# Reading a minibinder's interface with an Aspergillus protein

The starting design is a 64-residue minibinder that lays two helices against its target, a putative gamma-glutamylcyclotransferase from Aspergillus.

Target sequence: MQWKEGYPLDFKEALKTPSEAEISRLMSRFSQTPRFVYGALMLPTVLKHFVSMPQHAKVDMVPATLRGFKLYKIAEGGLPTIVRSKGETSEVEGMLIFGLDDEQRNSIFELESGGGLTEYTAVQVQVHQKDVVGRYRVKDTRSFDAGTFIWSDHTTHLLTAVATSSWDLDDFLAGQFYENIVKIQNRS

Starting binder sequence: MTLEEFKQLIREVFDANEEILEEMIDDDDDDDDVEDDQEYLRWLFKFFVWGQKAIVLFKLRYEK

Folding the sequences together gives this model.
Amino acid sequence: MQWKEGYPLDFKEALKTPSEAEISRLMSRFSQTPRFVYGALMLPTVLKHFVSMPQHAKVDMVPATLRGFKLYKIAEGGLPTIVRSKGETSEVEGMLIFGLDDEQRNSIFELESGGGLTEYTAVQVQVHQKDVVGRYRVKDTRSFDAGTFIWSDHTTHLLTAVATSSWDLDDFLAGQFYENIVKIQNRS
Amino acid sequence: MTLEEFKQLIREVFDANEEILEEMIDDDDDDDDVEDDQEYLRWLFKFFVWGQKAIVLFKLRYEK
């Protein structure tokens, strides 16, 4: 997933490719299974708001790719979900979040598990990292166990397939939810 | 009730609550209400997410 003009600065920073050292630090510091997100919670401002994290706090998140799943939209509202796919090239781009406590993970579960149509599942995600081998800079891929929410029903035909591997954030960023989060933050 | 009527009901509930919330945020001279506004906005987002799934469940009912 690449930065676009109009993205918030905190999301631009989160989209940067992490170093191998940064990844190793996150792994050694946090023992809880990280969460893979692919919707509005990819935005640090939105995540912090939803899980009651202070807005000045740094969110430990990095870009990640989930293979073997395909991105869909739920109903006309356009919210994303993902479905297991047999296609060898199917993938979903999202963010891997470290350092969530039990209450924060429960808040995400409560949001994502409603109605019995989606389920929490363990997956492996791929993270690109920068590494140095001798005098060369390299990009490498590292696998992580993660928790995420997937469409668990046989009703994929009621969803709208998405041609891209990432959810388009433009409408959400222009929408009232995001604007209201920012307004509330500006009063404090 | 038809699918379109159900979608409209969801839309009307969402729009009414969104208007109330926006007025609370814009008209606020009192810092004590920030936590309440945040909780209301979280609830409205949950309602939106759950509503999208409810539309799918409604469609399933009428596929028989």

The binder's second helix supplies most of the contact. Its Leu41, Phe45, Phe48 and Val49 cover a hydrophobic surface that includes target Phe50, Leu79, Leu111 and Phe177. The first helix lies along target Gln176, Asn180 and Ile184, and the connecting loop reaches target Arg187.

All structures and binding outcomes here are computed, not measured. At each step, a script makes substitutions in the best binder so far, called the reference.

## Step 1: p.Asp37Ala/p.Trp50Leu

Q: Is predicted binding lower or higher after p.Asp37Ala/p.Trp50Leu?

A: Higher, and this variant becomes the reference. Binder Ala37 gives up a salt bridge to target Arg187 but still rests on Ile184. Binder Leu50 only grazes target Gly114 and Gly115, where tryptophan lay against Gly114. Meanwhile, binder Lys53 gains hydrogen bonds to the backbone of target Gly114 and Gly116. Removing bulk may let the lysine engage this loop, though neither substitution is tested alone.

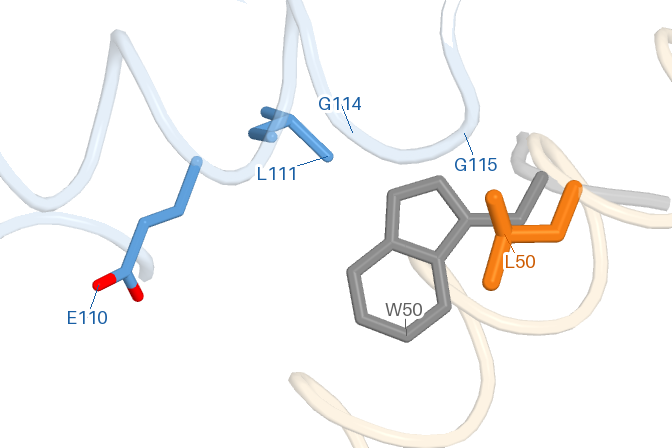
The p.Trp50Leu site, with the old side chain gray, the new one orange, and target Glu110, Leu111, Gly114 and Gly115 blue. Each close-up shows one of several predicted models, with close polar atoms joined by dashes; a bond that most other predictions lack is treated as absent in the text.

## Step 2: p.Asp26Trp/p.Arg42Val

Q: Does p.Asp26Trp/p.Arg42Val cost us any predicted binding?

A: Yes, some is lost, so the reference stays. Binder Arg42 hydrogen-bonds to target Ser52 and the His49 backbone, whereas the short, nonpolar valine touches only target Phe50. Binder position 26 merely brushes target Arg187 either way, making the missing arginine the likelier cause.

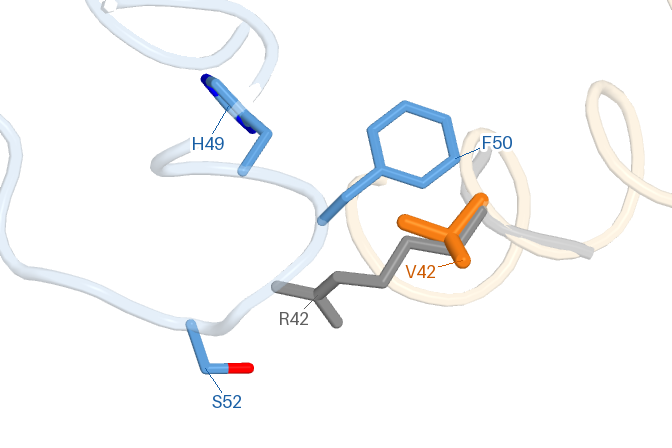
The p.Arg42Val site beside target His49, Phe50 and Ser52.

## Step 3: p.Leu50Ser/p.Val56Met

Q: Can you tell whether p.Leu50Ser/p.Val56Met damages the interface?

A: Yes, binding is predicted to suffer, and the pair is dropped. Binder Ser50 makes no lasting contact, and Lys53 loses its bonds to target Gly114 and Gly116. The longer Met56 trades target Ile74 for Ala75, which binder Ile55 stops touching. Either disturbance could be responsible.

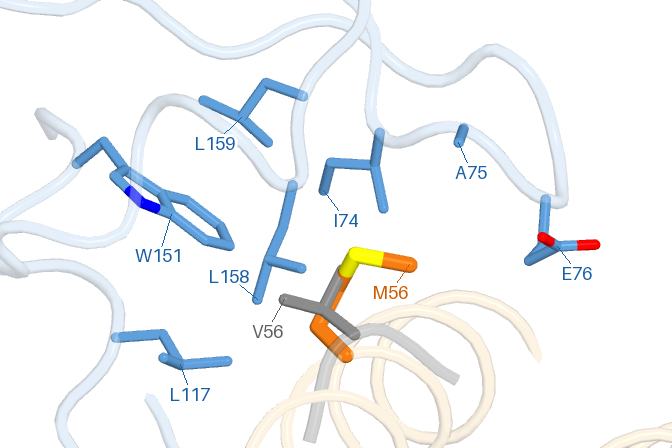
The p.Val56Met site among target Ile74, Ala75, Trp151 and Leu158.

## Step 4: p.Gln52Tyr/p.Lys53Tyr

Q: True or false: p.Gln52Tyr/p.Lys53Tyr is predicted to bind less tightly than the reference.

A: True, by a wide margin, so the reference stands. Both tyrosines pack broadly, and binder Tyr52 preserves a hydrogen bond to target Gly77. Binder Tyr53, however, forfeits lysine's bonds to target Thr118 and the backbone of Glu112, Gly114 and Gly116. A ring probably cannot replace an ammonium group nestled among backbone oxygens.

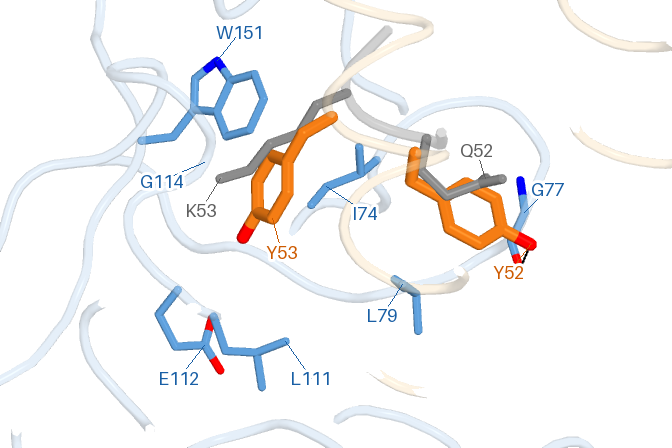
The p.Gln52Tyr/p.Lys53Tyr sites with target Ile74, Gly77, Glu112, Gly114 and Trp151.

## Step 5: p.Gln38Thr/p.Gln52Tyr

Q: Would swapping the reference for p.Gln38Thr/p.Gln52Tyr improve our hit?

A: No, it is a large predicted setback. Binder Thr38 scarcely reaches target His49 and Ile184, which glutamine rested against. Binder Tyr52 adds packing but lacks glutamine's bond to the target Gly77 backbone. Both Tyr52 variants fare badly, casting suspicion on that ring without isolating it.

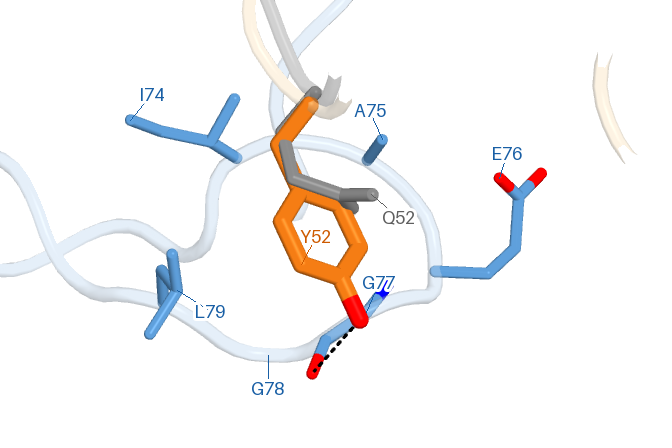
The p.Gln52Tyr site along target Ile74 through Leu79.

## Step 6: p.Lys7Tyr/p.Glu18Ser

Q: Does p.Lys7Tyr/p.Glu18Ser hold the target more tightly?

A: Seemingly not; its predicted grip stays similar, and the reference is unchanged. In the binder's first helix, Tyr7 loses the salt bridge to target Glu76. Ser18 keeps a hydrogen bond to target Asn180 and adds one to Gln176. Either the bridge matters little or new contacts compensate.

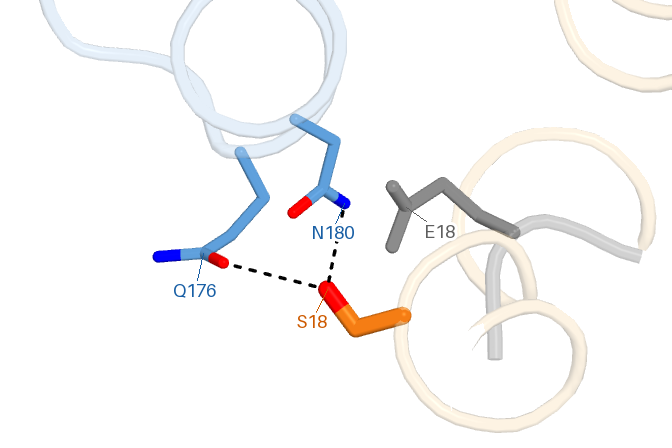
The p.Glu18Ser site near target Gln176 and Asn180, with the old binder overlaid on the new pose.

## Step 7: p.Asp28Ile/p.Phe48Tyr

Q: Is computed binding lower or higher with p.Asp28Ile/p.Phe48Tyr?

A: Higher, and both are carried forward. In the binder's loop, Asp28 hardly met target Arg187; Ile28 packs against it and hydrogen-bonds to it through its own backbone. Binder Tyr48 retains ring contacts with target Leu79 and Phe177 while adding a bond to the Gly77 backbone. Either could explain the gain.

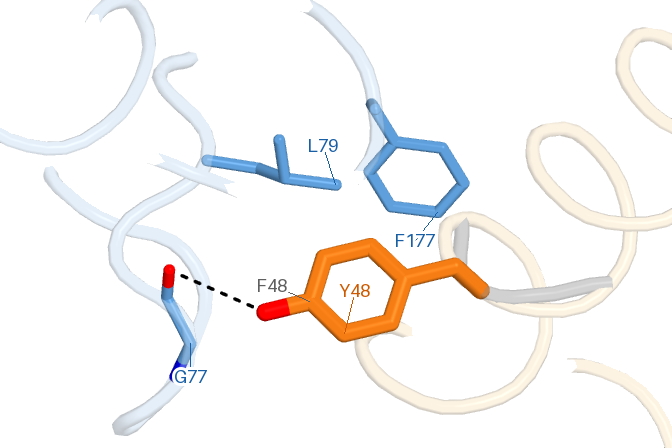
The p.Phe48Tyr site beside target Gly77, Leu79 and Phe177.

## Step 8: p.Lys7Pro/p.Ile28Asp

Q: Does p.Lys7Pro/p.Ile28Asp cost us anything?

A: Yes, predicted binding falls, and we keep the reference. Restoring binder Asp28 removes that position's hold on target Arg187. Binder Pro7 touches target Glu76 without a salt bridge and may also strain its helix, so the blame cannot be assigned to one change.

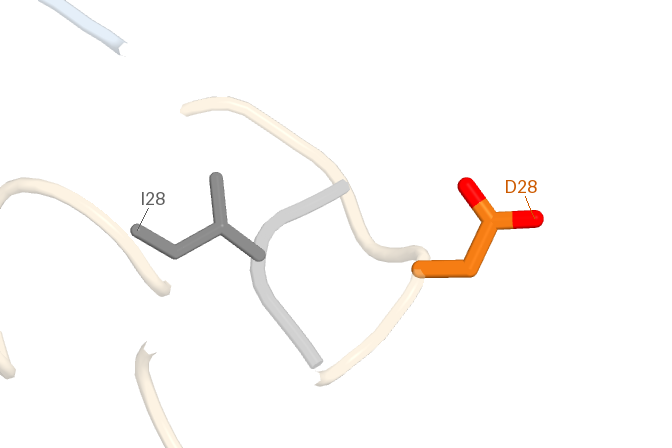
The p.Ile28Asp site, with the old binder overlaid on the new pose and no target residue near enough to draw.

## Step 9: p.Asp26Pro/p.Leu41Met

Q: Would you say p.Asp26Pro/p.Leu41Met damages the interface?

A: Yes, binding is expected to suffer greatly, and neither is kept. Binder Pro26 loses a backbone bond to target Arg187, and Met41 loses leucine's contacts with target His49 and Ile181. Binder Lys7, Phe14 and Glu18 also shed contacts, suggesting that the first helix shifts, perhaps because of the proline.

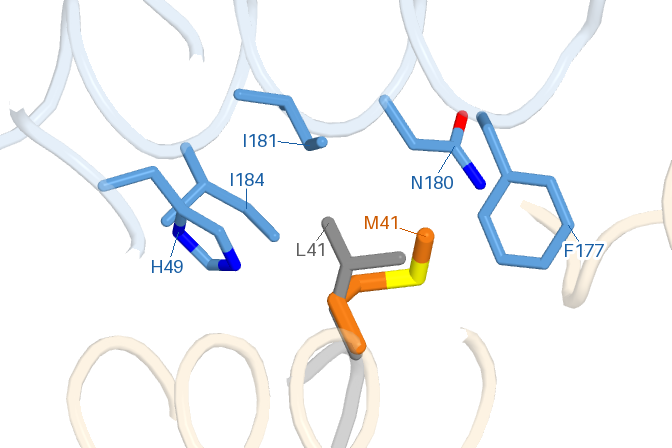
The p.Leu41Met site among target His49, Phe177, Asn180, Ile181 and Ile184.

## Step 10: p.Leu21Gln/p.Phe45Tyr

Q: True or false: p.Leu21Gln/p.Phe45Tyr weakens modelled binding.

A: False; it is roughly equal, and the reference remains. Binder Gln21 only skims target Asn180, where leucine sat firmly. Binder Tyr45 loses target Phe172 but still covers Phe50, Leu111 and Phe177, so this hydrophobic patch appears to tolerate an added hydroxyl.

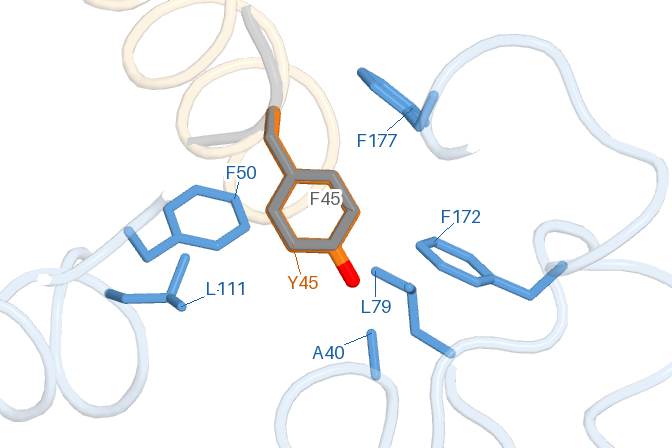
The p.Phe45Tyr site among target Phe50, Leu111, Phe172 and Phe177.

## Step 11: p.Ile28Asp/p.Gln38Glu

Q: Would adopting p.Ile28Asp/p.Gln38Glu improve our hit?

A: No, the prediction is a setback, and we discard it. Binder Glu38 meets target His49 and Ile184 as glutamine did, but Asp28 loses the packing and backbone bond to target Arg187. This repeated decline suggests that isoleucine helps, although the new charge at 38 may also matter.

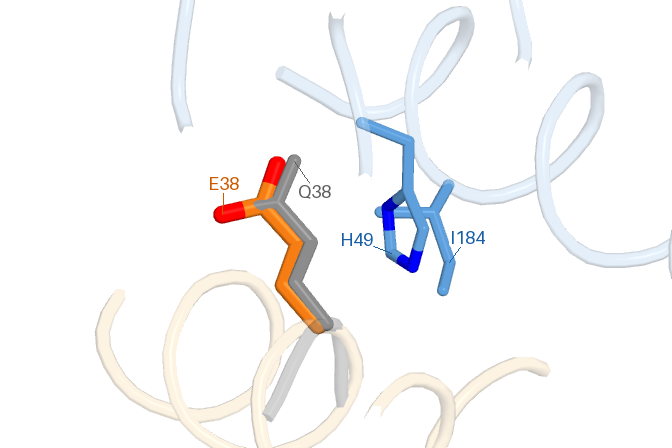
The p.Gln38Glu site beside target His49 and Ile184.

## Step 12: p.Asp26Gln/p.Val49Ile

Q: Does p.Asp26Gln/p.Val49Ile grip the target more firmly?

A: Seemingly not; its predicted grip loosens sharply, and the reference stays. In the reference, binder Asp26 bonds through its backbone to target Arg187, and binder Val49 touches target Leu79. Isoleucine might crowd that spot, but the variant cannot be placed reliably, so contacts offer no explanation.

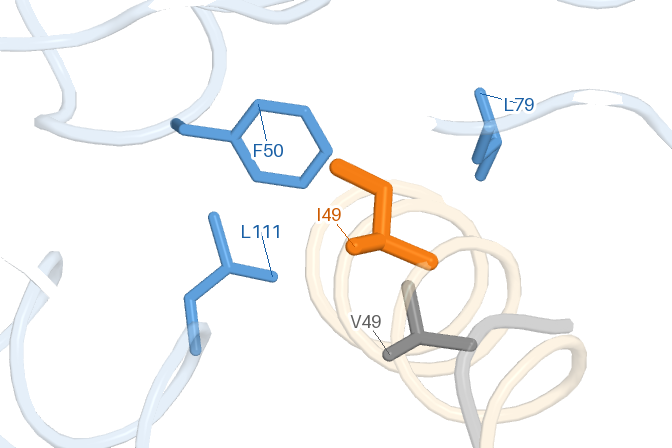
The p.Val49Ile site with target Phe50, Leu79 and Leu111.

## Step 13: p.Leu41Glu/p.Leu60Ala

Q: Is expected binding lower or higher after p.Leu41Glu/p.Leu60Ala?

A: Higher, making this the reference. Binder Glu41 leaves target Phe177 and Asn180 but gains a hydrogen bond to target His49 while still packing there and on Ile181 and Ile184. A polar tip on a carbon stem plausibly suits this mixed surface. Binder Ala60 largely withdraws from target Thr155 and Leu158, and its share in the gain is unknown.

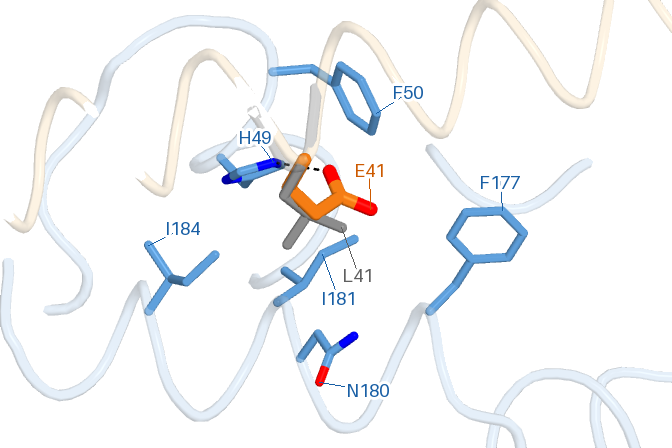
The p.Leu41Glu site among target His49, Phe177, Asn180, Ile181 and Ile184.

## Step 14: p.Glu18Asp/p.Ala60Ser

Q: Is there a binding cost to p.Glu18Asp/p.Ala60Ser?

A: No cost; predicted binding holds, and the reference is retained. The shorter binder Asp18 stops packing against target Gln176 but still bonds to Asn180. Binder Ser60, like alanine, only brushes target Thr155 and Leu158.

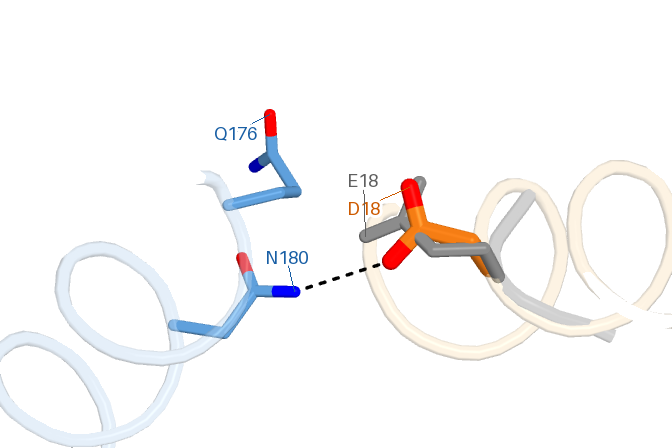
The p.Glu18Asp site near target Gln176 and Asn180.

## Step 15: p.Glu18Lys/p.Ala37Leu

Q: Can you tell whether p.Glu18Lys/p.Ala37Leu harms the interface?

A: Yes, modelled binding suffers, so neither is adopted. Binder Lys18 touches target Gln176 but loses the Asn180 bond, while the larger Leu37 finds no partner beyond target Ile184. The charge reversal at 18 is a plausible cause.

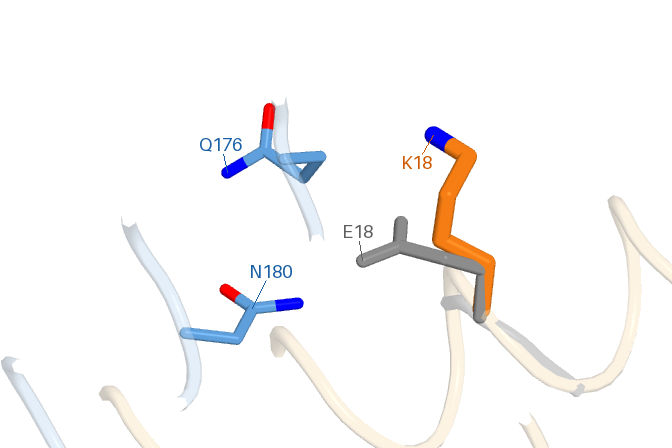
The p.Glu18Lys site near target Gln176 and Asn180.

## Step 16: p.Glu18Lys/p.Gln38Phe

Q: True or false: p.Glu18Lys/p.Gln38Phe is expected to bind less tightly.

A: True, far less tightly, and the reference stands. Binder Phe38 adds target Gln185 to glutamine's contacts, but Lys18 now has no stable partner. Binder Lys7, Phe14 and Leu21 lose contacts too, so the lysine, the bulky ring or both may dislodge the first helix.

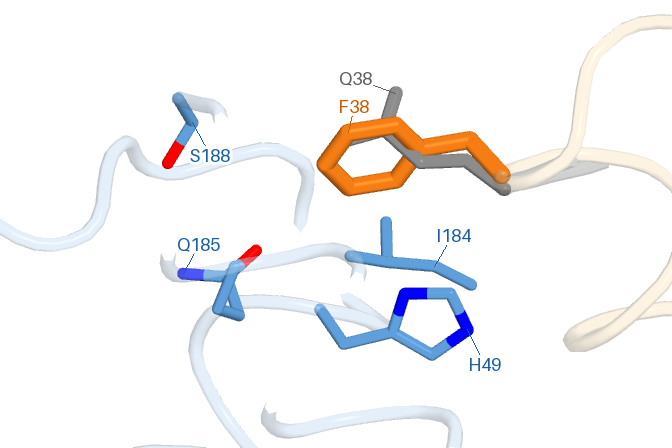
The p.Gln38Phe site among target His49, Ile184, Gln185 and Ser188.

## Step 17: p.Glu18Gln/p.Tyr48Phe

Q: Would switching to p.Glu18Gln/p.Tyr48Phe improve our hit?

A: No, it is predicted to be a lateral change and is not kept. Binder Gln18 loses the bond to target Asn180, so that loss alone probably does not explain the lysine results. Either ring at binder position 48 covers target Leu79 and Phe177. Tyrosine's bond to target Gly77 is already absent in this reference, and its hydroxyl seems dispensable.

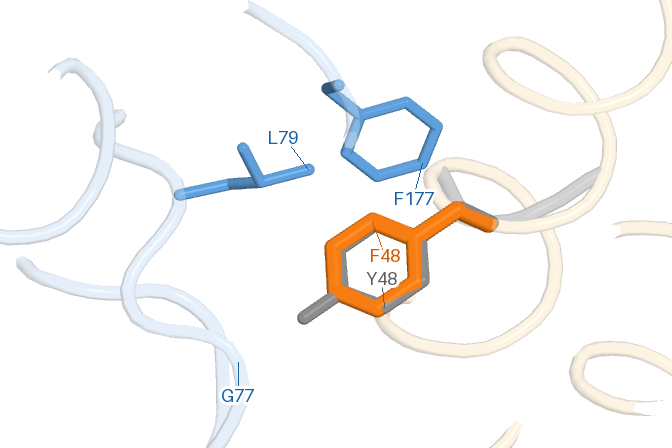
The p.Tyr48Phe site beside target Gly77, Leu79 and Phe177.

## Step 18: p.Lys46Ala/p.Val56Asn

Q: Does p.Lys46Ala/p.Val56Asn hold on more tightly?

A: Seemingly not; its computed grip is far looser, and it is dropped. No trustworthy pose emerges, so we can only infer why. Binder Ala46 cannot make lysine's salt bridge to target Glu110, and Asn56 puts a polar amide where valine met hydrophobic target Ile74, Trp151 and Leu158.

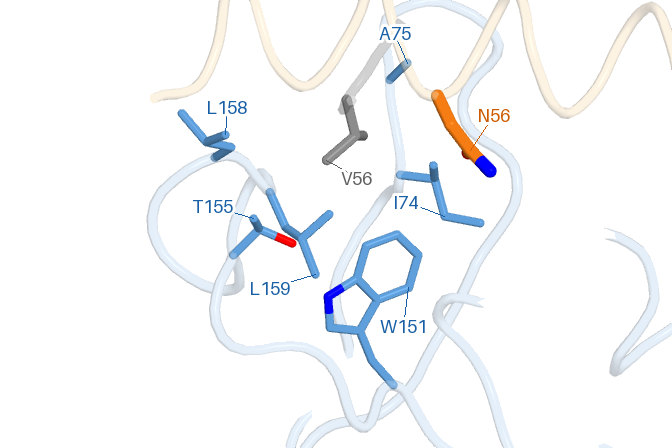
The p.Val56Asn site near target Ile74, Trp151 and Leu158, with the variant overlaid on the reference pose.

## What this target wants

The best design comes from step 13 and carries p.Asp28Ile/p.Asp37Ala/p.Leu41Glu/p.Phe48Tyr/p.Trp50Leu/p.Leu60Ala. It is predicted to bind far better than the start, with a confidently modelled interface.

Final binder sequence: MTLEEFKQLIREVFDANEEILEEMIDDIDDDDDVEDAQEYERWLFKFYVLGQKAIVLFKARYEK

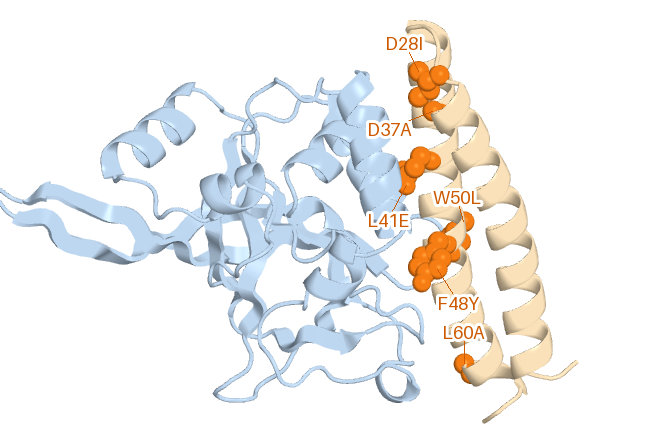
The final complex, with the target pale blue, the binder pale orange and side chains that differ from the start as orange spheres.

The predictions favor a hydrophobic face on the binder's second helix: aromatic rings at 45 and 48 over target Phe177 and its surroundings, and compact valines at 49 and 56. Around it, they favor long polar side chains on the binder: Gln38, Glu41 and Arg42 at target His49, Lys46 at target Glu110, Gln52 at target Gly77 and Lys53 at the target's glycine-rich loop. They also lean toward binder Ile28 against target Arg187, leucine at 50, and small residues at 37 and 60.

On the same predictions, avoid tyrosine at binder positions 52 and 53, prolines in the first helix, lysine at 18, aspartate at 28, and replacing Gln38, Arg42 or Val56. Because every substitution is tested with a partner, each single-position preference remains an inference.